# Redesigning a nanobody against a HicB-like antitoxin, one mutation at a time

The target is a bacterial HicB-like antitoxin domain-containing protein, and the binder is a nanobody.

Target sequence: MISSHHEYRGYVFTIEYVTEDPAFVVEFSDFPNIVTSGTTLSEAFQNACEALDLHLESLQKLRKRLPKPKHSLVVHTV

Starting nanobody sequence, with residues numbered sequentially along the chain: QVQLVETGGGSVQAGDSLTLSCAASERDPSFNIMGWYRQVPGKEREPVAALLLRAQITNYADSVEGRFTISRDNAKNTMYLRMSSLKPEDTAVYYCAAMEYQRGSISKVYWGQGTQVTVSS

In silico complex, binder last:
């Protein structure tokens, strides 16, 4: 199944339509524990950005180290 | 107005388990983070665990990771903190919080009144 690739704050995520749900399912390479989706591509994208913002904020509040982005399109274009 | 009520605190021995509950009086869809904090007298309130409501991501302070588990029952509008392998240094007043995080800041926060947890050697 073909997935669309996106980037937010240096982290890459994919959005894939899953017919079984149905839903546009988000997957972050650097945060496999983020579980989010949307009923449209646009909603999934917005939910991905929100999930990342909240996750990074909670890690910083808990004084945890942020993971470095994996090899991605953003890494090669910076 | 949302009210948060913590229950489940008490006195236990080192190595014991205890589960805290945080019941919310109503659902507020603007909340996107809930969490547990704790405070030892004379020190600042410190974060213990966070739950991102939409993504259902859990994060923990290093001092409790592997021992504490945060969870939520949406039907009961209640959040839990399961604390296992308790240590005397876990002694504190535990507070739950519900927060709206927007555009880089917390725009709204509600606190419970706190519940005492005391862990004896």

The structures below, and the direction of every change in binding, were computed; no measurement has confirmed them.

## Met99→Glu

Met99→Glu, in CDR3, was examined against the starting nanobody. Predicted call: it enhanced binding, and the mutant became the running best. The starting design had no reliable modelled placement on the target, so Met99's role there was unknown. In the mutant, Glu99 formed a salt bridge with the target's Lys61. The likely reason is charge: an acidic side chain can pair with a lysine, while methionine cannot.

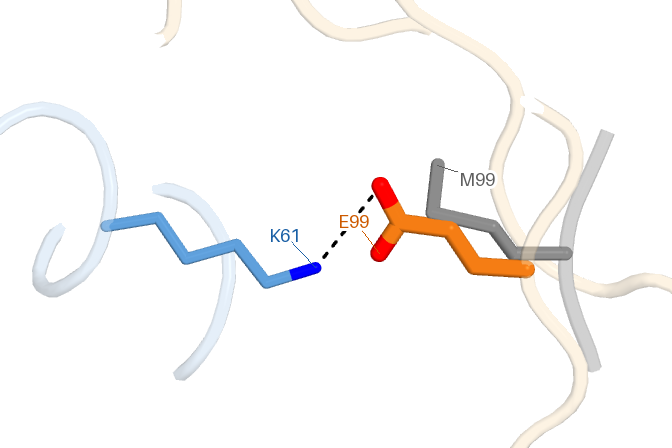
Close-up of Met99→Glu with the target's Lys61, showing the old side chain in gray, the new one in orange and the target in blue. Here and below, any dashes link polar atoms that lie close in one sampled model; the text goes by what most predictions agree on, which may be fewer bonds.

## Glu99→Leu

Predicted binding with Glu99→Leu, at the same CDR3 position, worsened, so Glu99 stayed in the running best. Glu99 had been paired with the target's Lys61. Leucine carries no charge and could not replace that salt bridge, and the model no longer placed the mutant with confidence. Like methionine, leucine offered only a nonpolar side chain near a basic residue, which probably explains the loss.

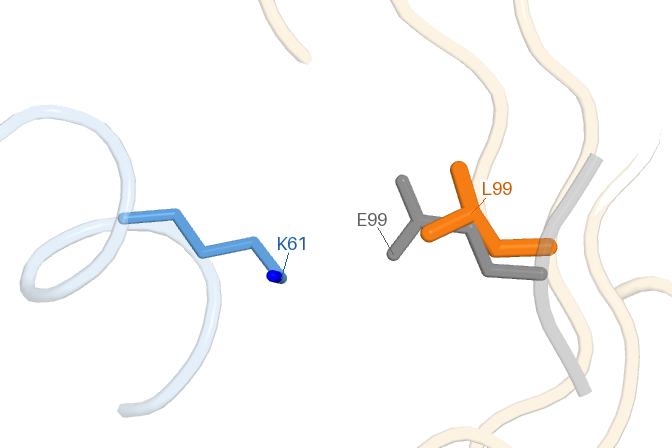
Close-up of Glu99→Leu beside the target's Lys61.

## Leu52→Arg

Against the target, the Leu52→Arg mutant was predicted to perform far worse than the running best, which kept Leu52. This CDR2 leucine had packed against the target's Leu54 and His55. With arginine there, no dependable placement emerged, so any new contacts are unknown. A plausible reason is that a long, charged side chain was poorly suited to a spot where a nonpolar one had been packing.

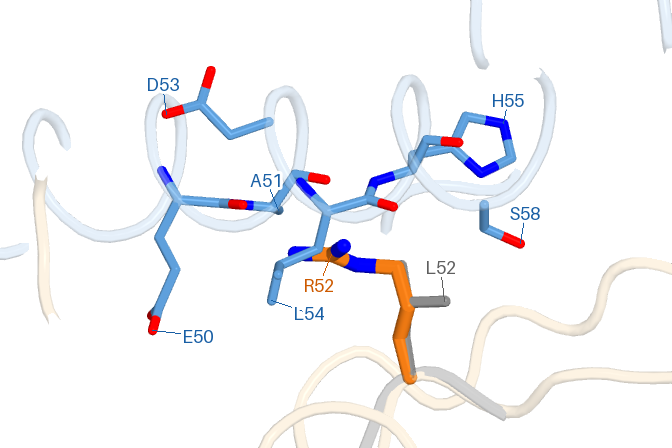
Close-up of Leu52→Arg, laid onto the earlier design's pose, with the target's Glu50, Ala51, Asp53, Leu54, His55 and Ser58.

## Ile57→Asn

The Ile57→Asn mutant was expected to bind the target about as avidly as the running best, which was left unchanged. In CDR2, Ile57 had packed on the target's Ile34 and His55. Asn57 gave up that packing for a hydrogen bond to His55. Elsewhere, the binder's Arg103 now packed on the target's Arg9, bringing two positive charges close together. One polar contact gained for nonpolar packing lost may explain the near-even result.

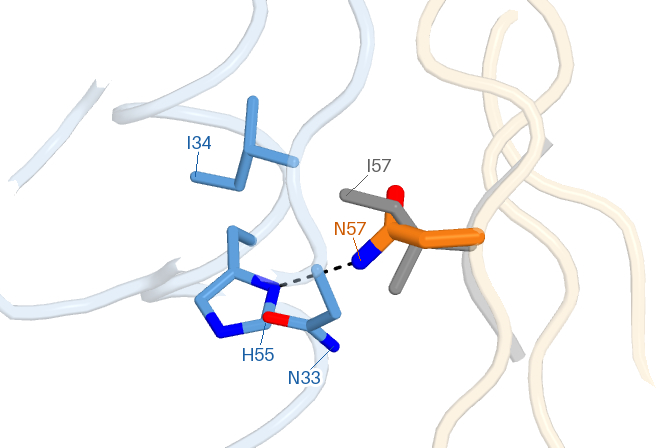
Close-up of Ile57→Asn with the target's Asn33, Ile34 and His55.

## Asn32→Trp

With Asn32→Trp made in CDR1, recognition of the target was predicted to deteriorate, and the running best kept Asn32. The asparagine had packed against the target's Leu54. The tryptophan mutant had no trustworthy placement, so its contacts cannot be described. Tryptophan is much larger than asparagine, and the site may not have had room for it.

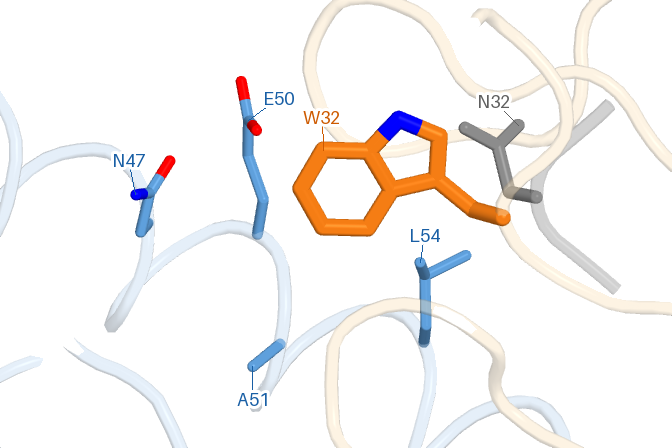
Close-up of Asn32→Trp with the target's Asn47, Glu50, Ala51 and Leu54.

## Asn32→Thr

The next mutant carried Asn32→Thr and was predicted to roughly match the running best in binding the target; it was not carried forward. Thr32 still packed on the target's Leu54, as Asn32 had. Nearby, the binder's Tyr101 moved its packing from Glu57 to Glu50 and gained a hydrogen bond to Asp53. Threonine is compact, like asparagine, which probably let it keep the original contact.

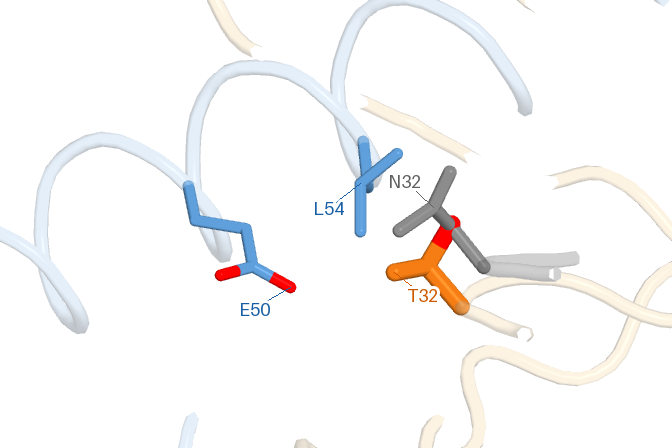
Close-up of Asn32→Thr with the target's Glu50 and Leu54.

## Asn32→Tyr

Asn32→Tyr was the next mutation examined in CDR1. Predicted call: it reduced binding, and Asn32 remained in the running best. The packing of Asn32 on the target's Leu54 had no counterpart that could be read from the mutant, because its modelled placement was unreliable. Tyrosine has a polar hydroxyl, yet it fared like tryptophan, so size again seems the likelier problem.

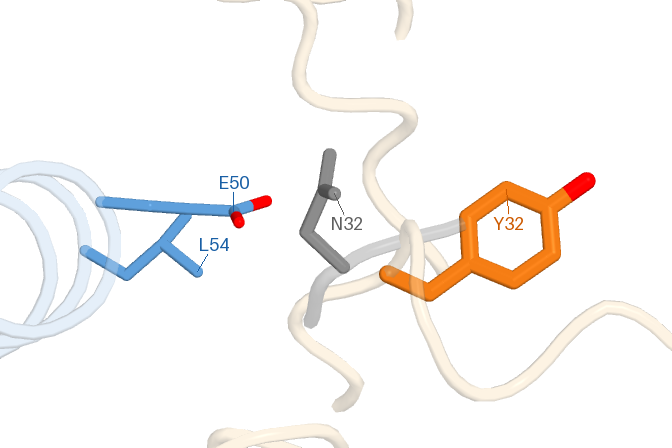
Close-up of Asn32→Tyr with the target's Glu50 and Leu54.

## Asn59→Arg

Predicted binding with Asn59→Arg worsened greatly, and the running best stayed as it was. At the end of CDR2, Asn59 had made hydrogen bonds to the target's His55 and Ser58 while packing on Leu59. With arginine, the model found no convincing placement. Arginine is longer and positively charged, and either property could have disturbed so closely engaged a position.

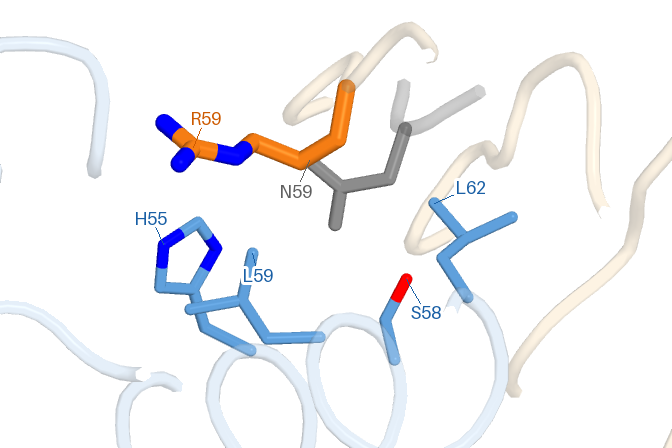
Close-up of Asn59→Arg with the target's His55, Ser58, Leu59 and Leu62.

## Asn59→Gln

Against the target, the Asn59→Gln mutant was also predicted to perform far worse than the running best, so Asn59 was retained. The starting contacts were the same: hydrogen bonds to the target's His55 and Ser58, and packing on Leu59. Glutamine has the same amide group on a longer side chain, yet the confident placement was lost. This suggests that length matters here, even without a change in charge.

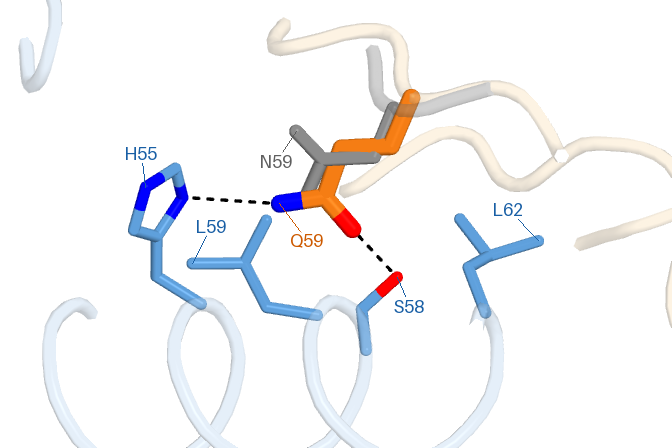
Close-up of Asn59→Gln with the target's His55, Ser58, Leu59 and Leu62.

## Ile57→Ser

The Ile57→Ser mutant was expected to bind the target about as avidly as the running best, which still kept Ile57. Ser57 made a hydrogen bond to the target's His55 but lost isoleucine's packing on Ile34 and His55. The binder's Asn59 also lost its own hydrogen bond to His55. As with asparagine, the polar gain was probably offset by lost contacts.

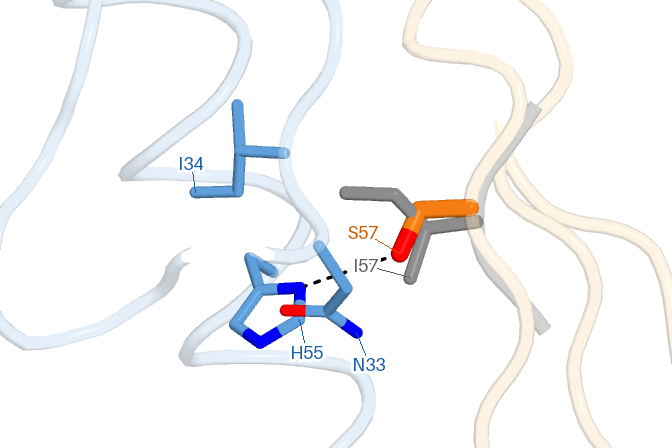
Close-up of Ile57→Ser with the target's Asn33, Ile34 and His55.

## Ile33→Ala

With Ile33→Ala made in CDR1, recognition of the target was predicted to improve, and the mutant became the running best. Directly, the mutation removed contact: Ile33 had packed on the target's Leu54, while Ala33 only grazed it. Elsewhere, the binder's Arg54 began packing on Asn47, and Tyr101 shifted from Glu57 to Glu50. The smaller side chain may have let neighboring residues settle differently, but the contacts do not fully explain the gain.

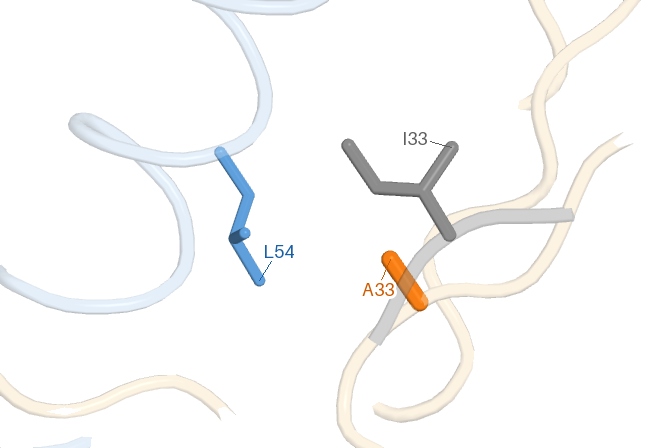
Close-up of Ile33→Ala with the target's Leu54.

## Leu52→Trp

The mutant carrying Leu52→Trp was predicted to fall far short of the running best in binding the target, so Leu52 stayed. The leucine had packed on the target's Leu54 and His55; with tryptophan, the model gave no firm placement. Tryptophan is largely nonpolar, so loss of greasy character is a weak explanation. Its bulk is a more likely one.

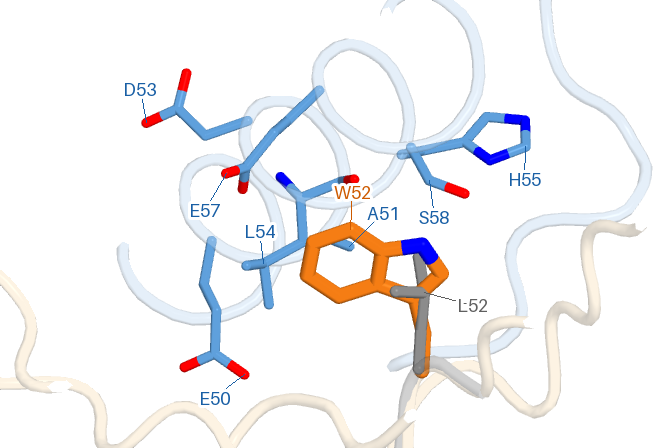
Close-up of Leu52→Trp, laid onto the earlier design's pose, with the target's Glu50, Ala51, Asp53, Leu54, His55, Glu57 and Ser58.

## Leu52→Ile

Leu52→Ile was examined at the same CDR2 position. Predicted call: it enhanced binding, and Ile52 entered the running best. Isoleucine kept the packing on the target's Leu54 and His55. Around it, Arg54's backbone gained a hydrogen bond to Thr36, Ala55 packed on Ala51, and Gln56 packed on Val35. The two side chains are equally nonpolar and similar in size, so the benefit may have come from how the branched shape settled the loop.

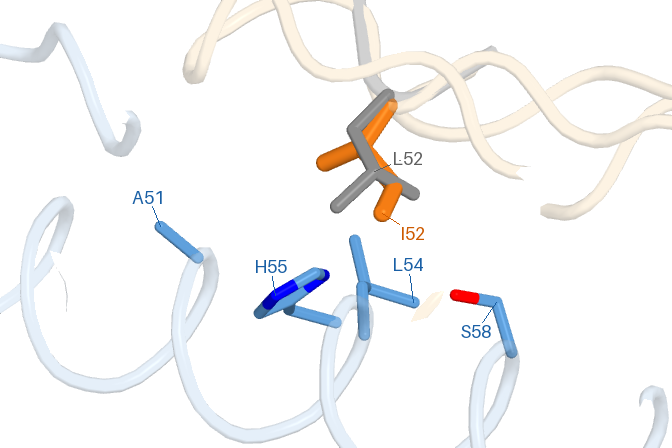
Close-up of Leu52→Ile with the target's Ala51, Leu54, His55 and Ser58.

## Ile52→Val

Predicted binding with Ile52→Val worsened, and the running best kept Ile52. Valine still packed on the target's Leu54 but no longer on His55. The hydrogen bond from Arg54's backbone to Thr36 disappeared, as did one between the binder's Arg103 and Gln46. Valine is also branched and nonpolar but smaller, so it probably filled the site less well.

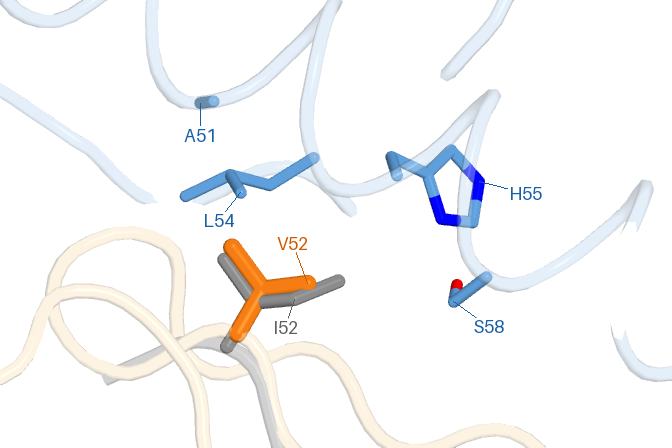
Close-up of Ile52→Val with the target's Ala51, Leu54, His55 and Ser58.

## Tyr101→Lys

Against the target, the Tyr101→Lys mutant was predicted to perform far worse than the running best, which retained Tyr101. This CDR3 tyrosine had packed on the target's Glu50, Asp53 and Leu54 and hydrogen-bonded to Asp53. Lys101 made no lasting contact, despite the acidic residues nearby. Opposite charge apparently could not make up for the lost aromatic ring. Contacts from Asn32, Ala33 and Pro47 were lost too.

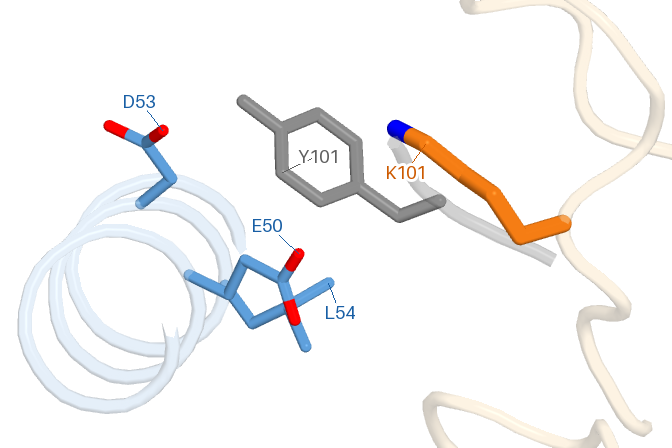
Close-up of Tyr101→Lys with the target's Glu50, Asp53 and Leu54.

## Ile57→Thr

The Ile57→Thr mutant was expected to bind the target more avidly than the running best, and it took that place. Thr57 packed on the target's Asn33, Ile34 and His55 and also hydrogen-bonded to His55. Arg54 gained packing on Glu50 and Ala51, although Asn59 lost its hydrogen bond to His55. Threonine has both a methyl and a hydroxyl group, which probably let it combine packing with polar contact.

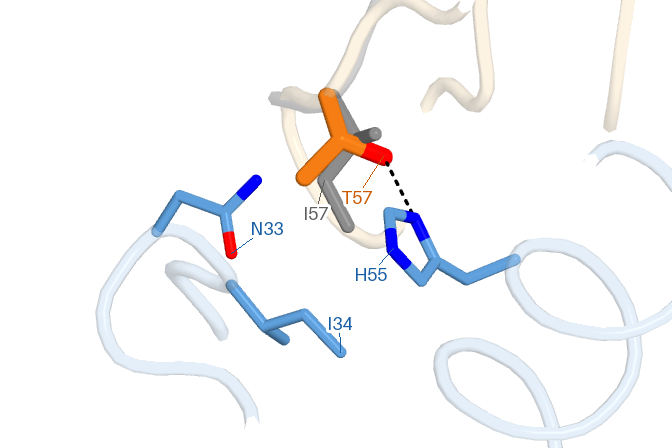
Close-up of Ile57→Thr with the target's Asn33, Ile34 and His55.

## Ala55→Ile

With Ala55→Ile made in CDR2, recognition of the target was predicted to deteriorate sharply, so Ala55 stayed in the running best. Ala55 had packed on the target's Ile34 and Ala51, and its backbone had hydrogen-bonded to the backbone of Val35. The mutant had no reliable placement. Isoleucine is nonpolar like alanine but much bulkier, so crowding is the likely reason.

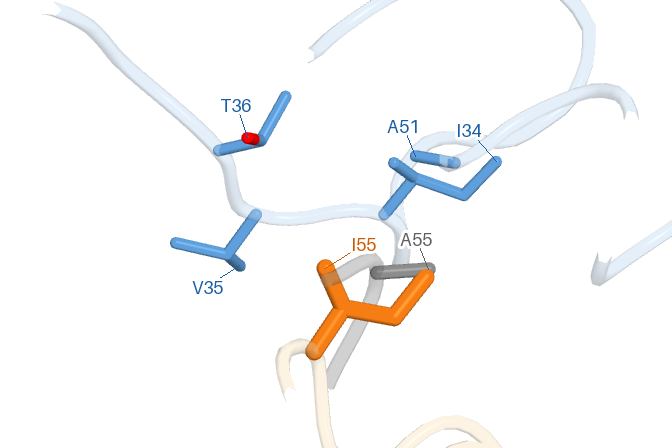
Close-up of Ala55→Ile with the target's Ile34, Val35, Thr36 and Ala51.

## Asn32→His

The mutant with Asn32→His was predicted to bind the target about as well as the running best, which kept Asn32. By this stage, Asn32 hydrogen-bonded to the target's Glu50 and packed on Leu54. His32 packed on Glu50 instead, without the hydrogen bond or the Leu54 contact. Histidine is smaller than tyrosine or tryptophan, which may be why it was tolerated.

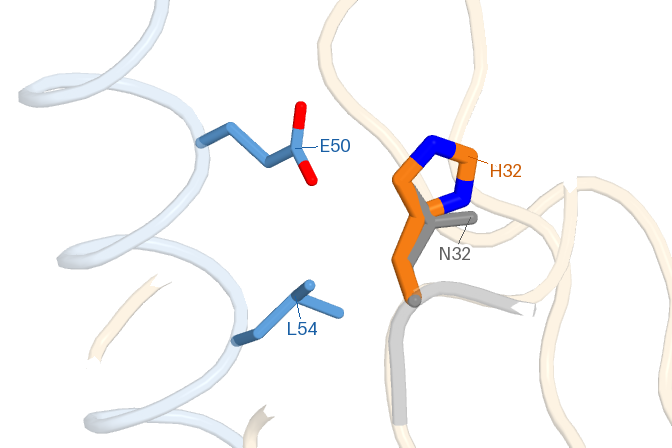
Close-up of Asn32→His with the target's Glu50 and Leu54.

## The final design

The overall best was the Ile57→Thr mutant, which also carried Met99→Glu, Ile33→Ala and Leu52→Ile. It was predicted to bind far better than the starting nanobody, with a confidently modelled interface.

Final nanobody sequence: QVQLVETGGGSVQAGDSLTLSCAASERDPSFNAMGWYRQVPGKEREPVAALILRAQTTNYADSVEGRFTISRDNAKNTMYLRMSSLKPEDTAVYYCAAEEYQRGSISKVYWGQGTQVTVSS

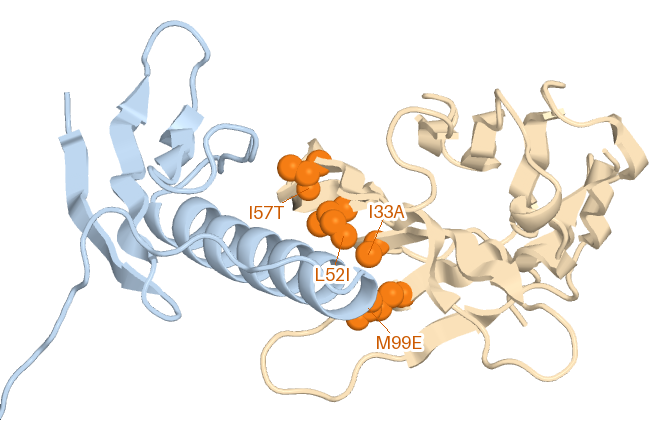
The whole final complex, with the target in pale blue, the binder in pale orange and the side chains changed from the start as orange spheres.

## What this target wants from a binder

The predictions favor a CDR2 that fits closely against the target. Position 52 calls for a nonpolar side chain of isoleucine's size: valine was predicted to be weaker, and arginine and tryptophan much weaker. Position 55 favors small alanine over isoleucine. Position 57 favors threonine, which both packs and hydrogen-bonds, while asparagine and serine merely held level with isoleucine. Position 59 favors asparagine; even glutamine, with the same amide, was too costly.

In CDR1, position 32 suits a compact side chain. Threonine and histidine were tolerated, but tyrosine and tryptophan were not. Alanine at position 33 was favored over isoleucine, for reasons that remain unclear.

In CDR3, position 101 favors tyrosine, which reaches the target's Glu50, Asp53 and Leu54; lysine was a poor substitute. Position 99 favors glutamate over methionine or leucine. Its early salt bridge with Lys61 offers a reason, but the final model does not show that bridge and places Glu99 near the target's Glu57, so the explanation is provisional.

Arg54 was never varied, but in the final model it forms a salt bridge with the target's Glu50, making it a sensible residue to keep. Above all, the predictions advise against bulky replacements at the tight CDR1 and CDR2 positions, and against assuming that a suitable charge can replace a well-packed aromatic ring.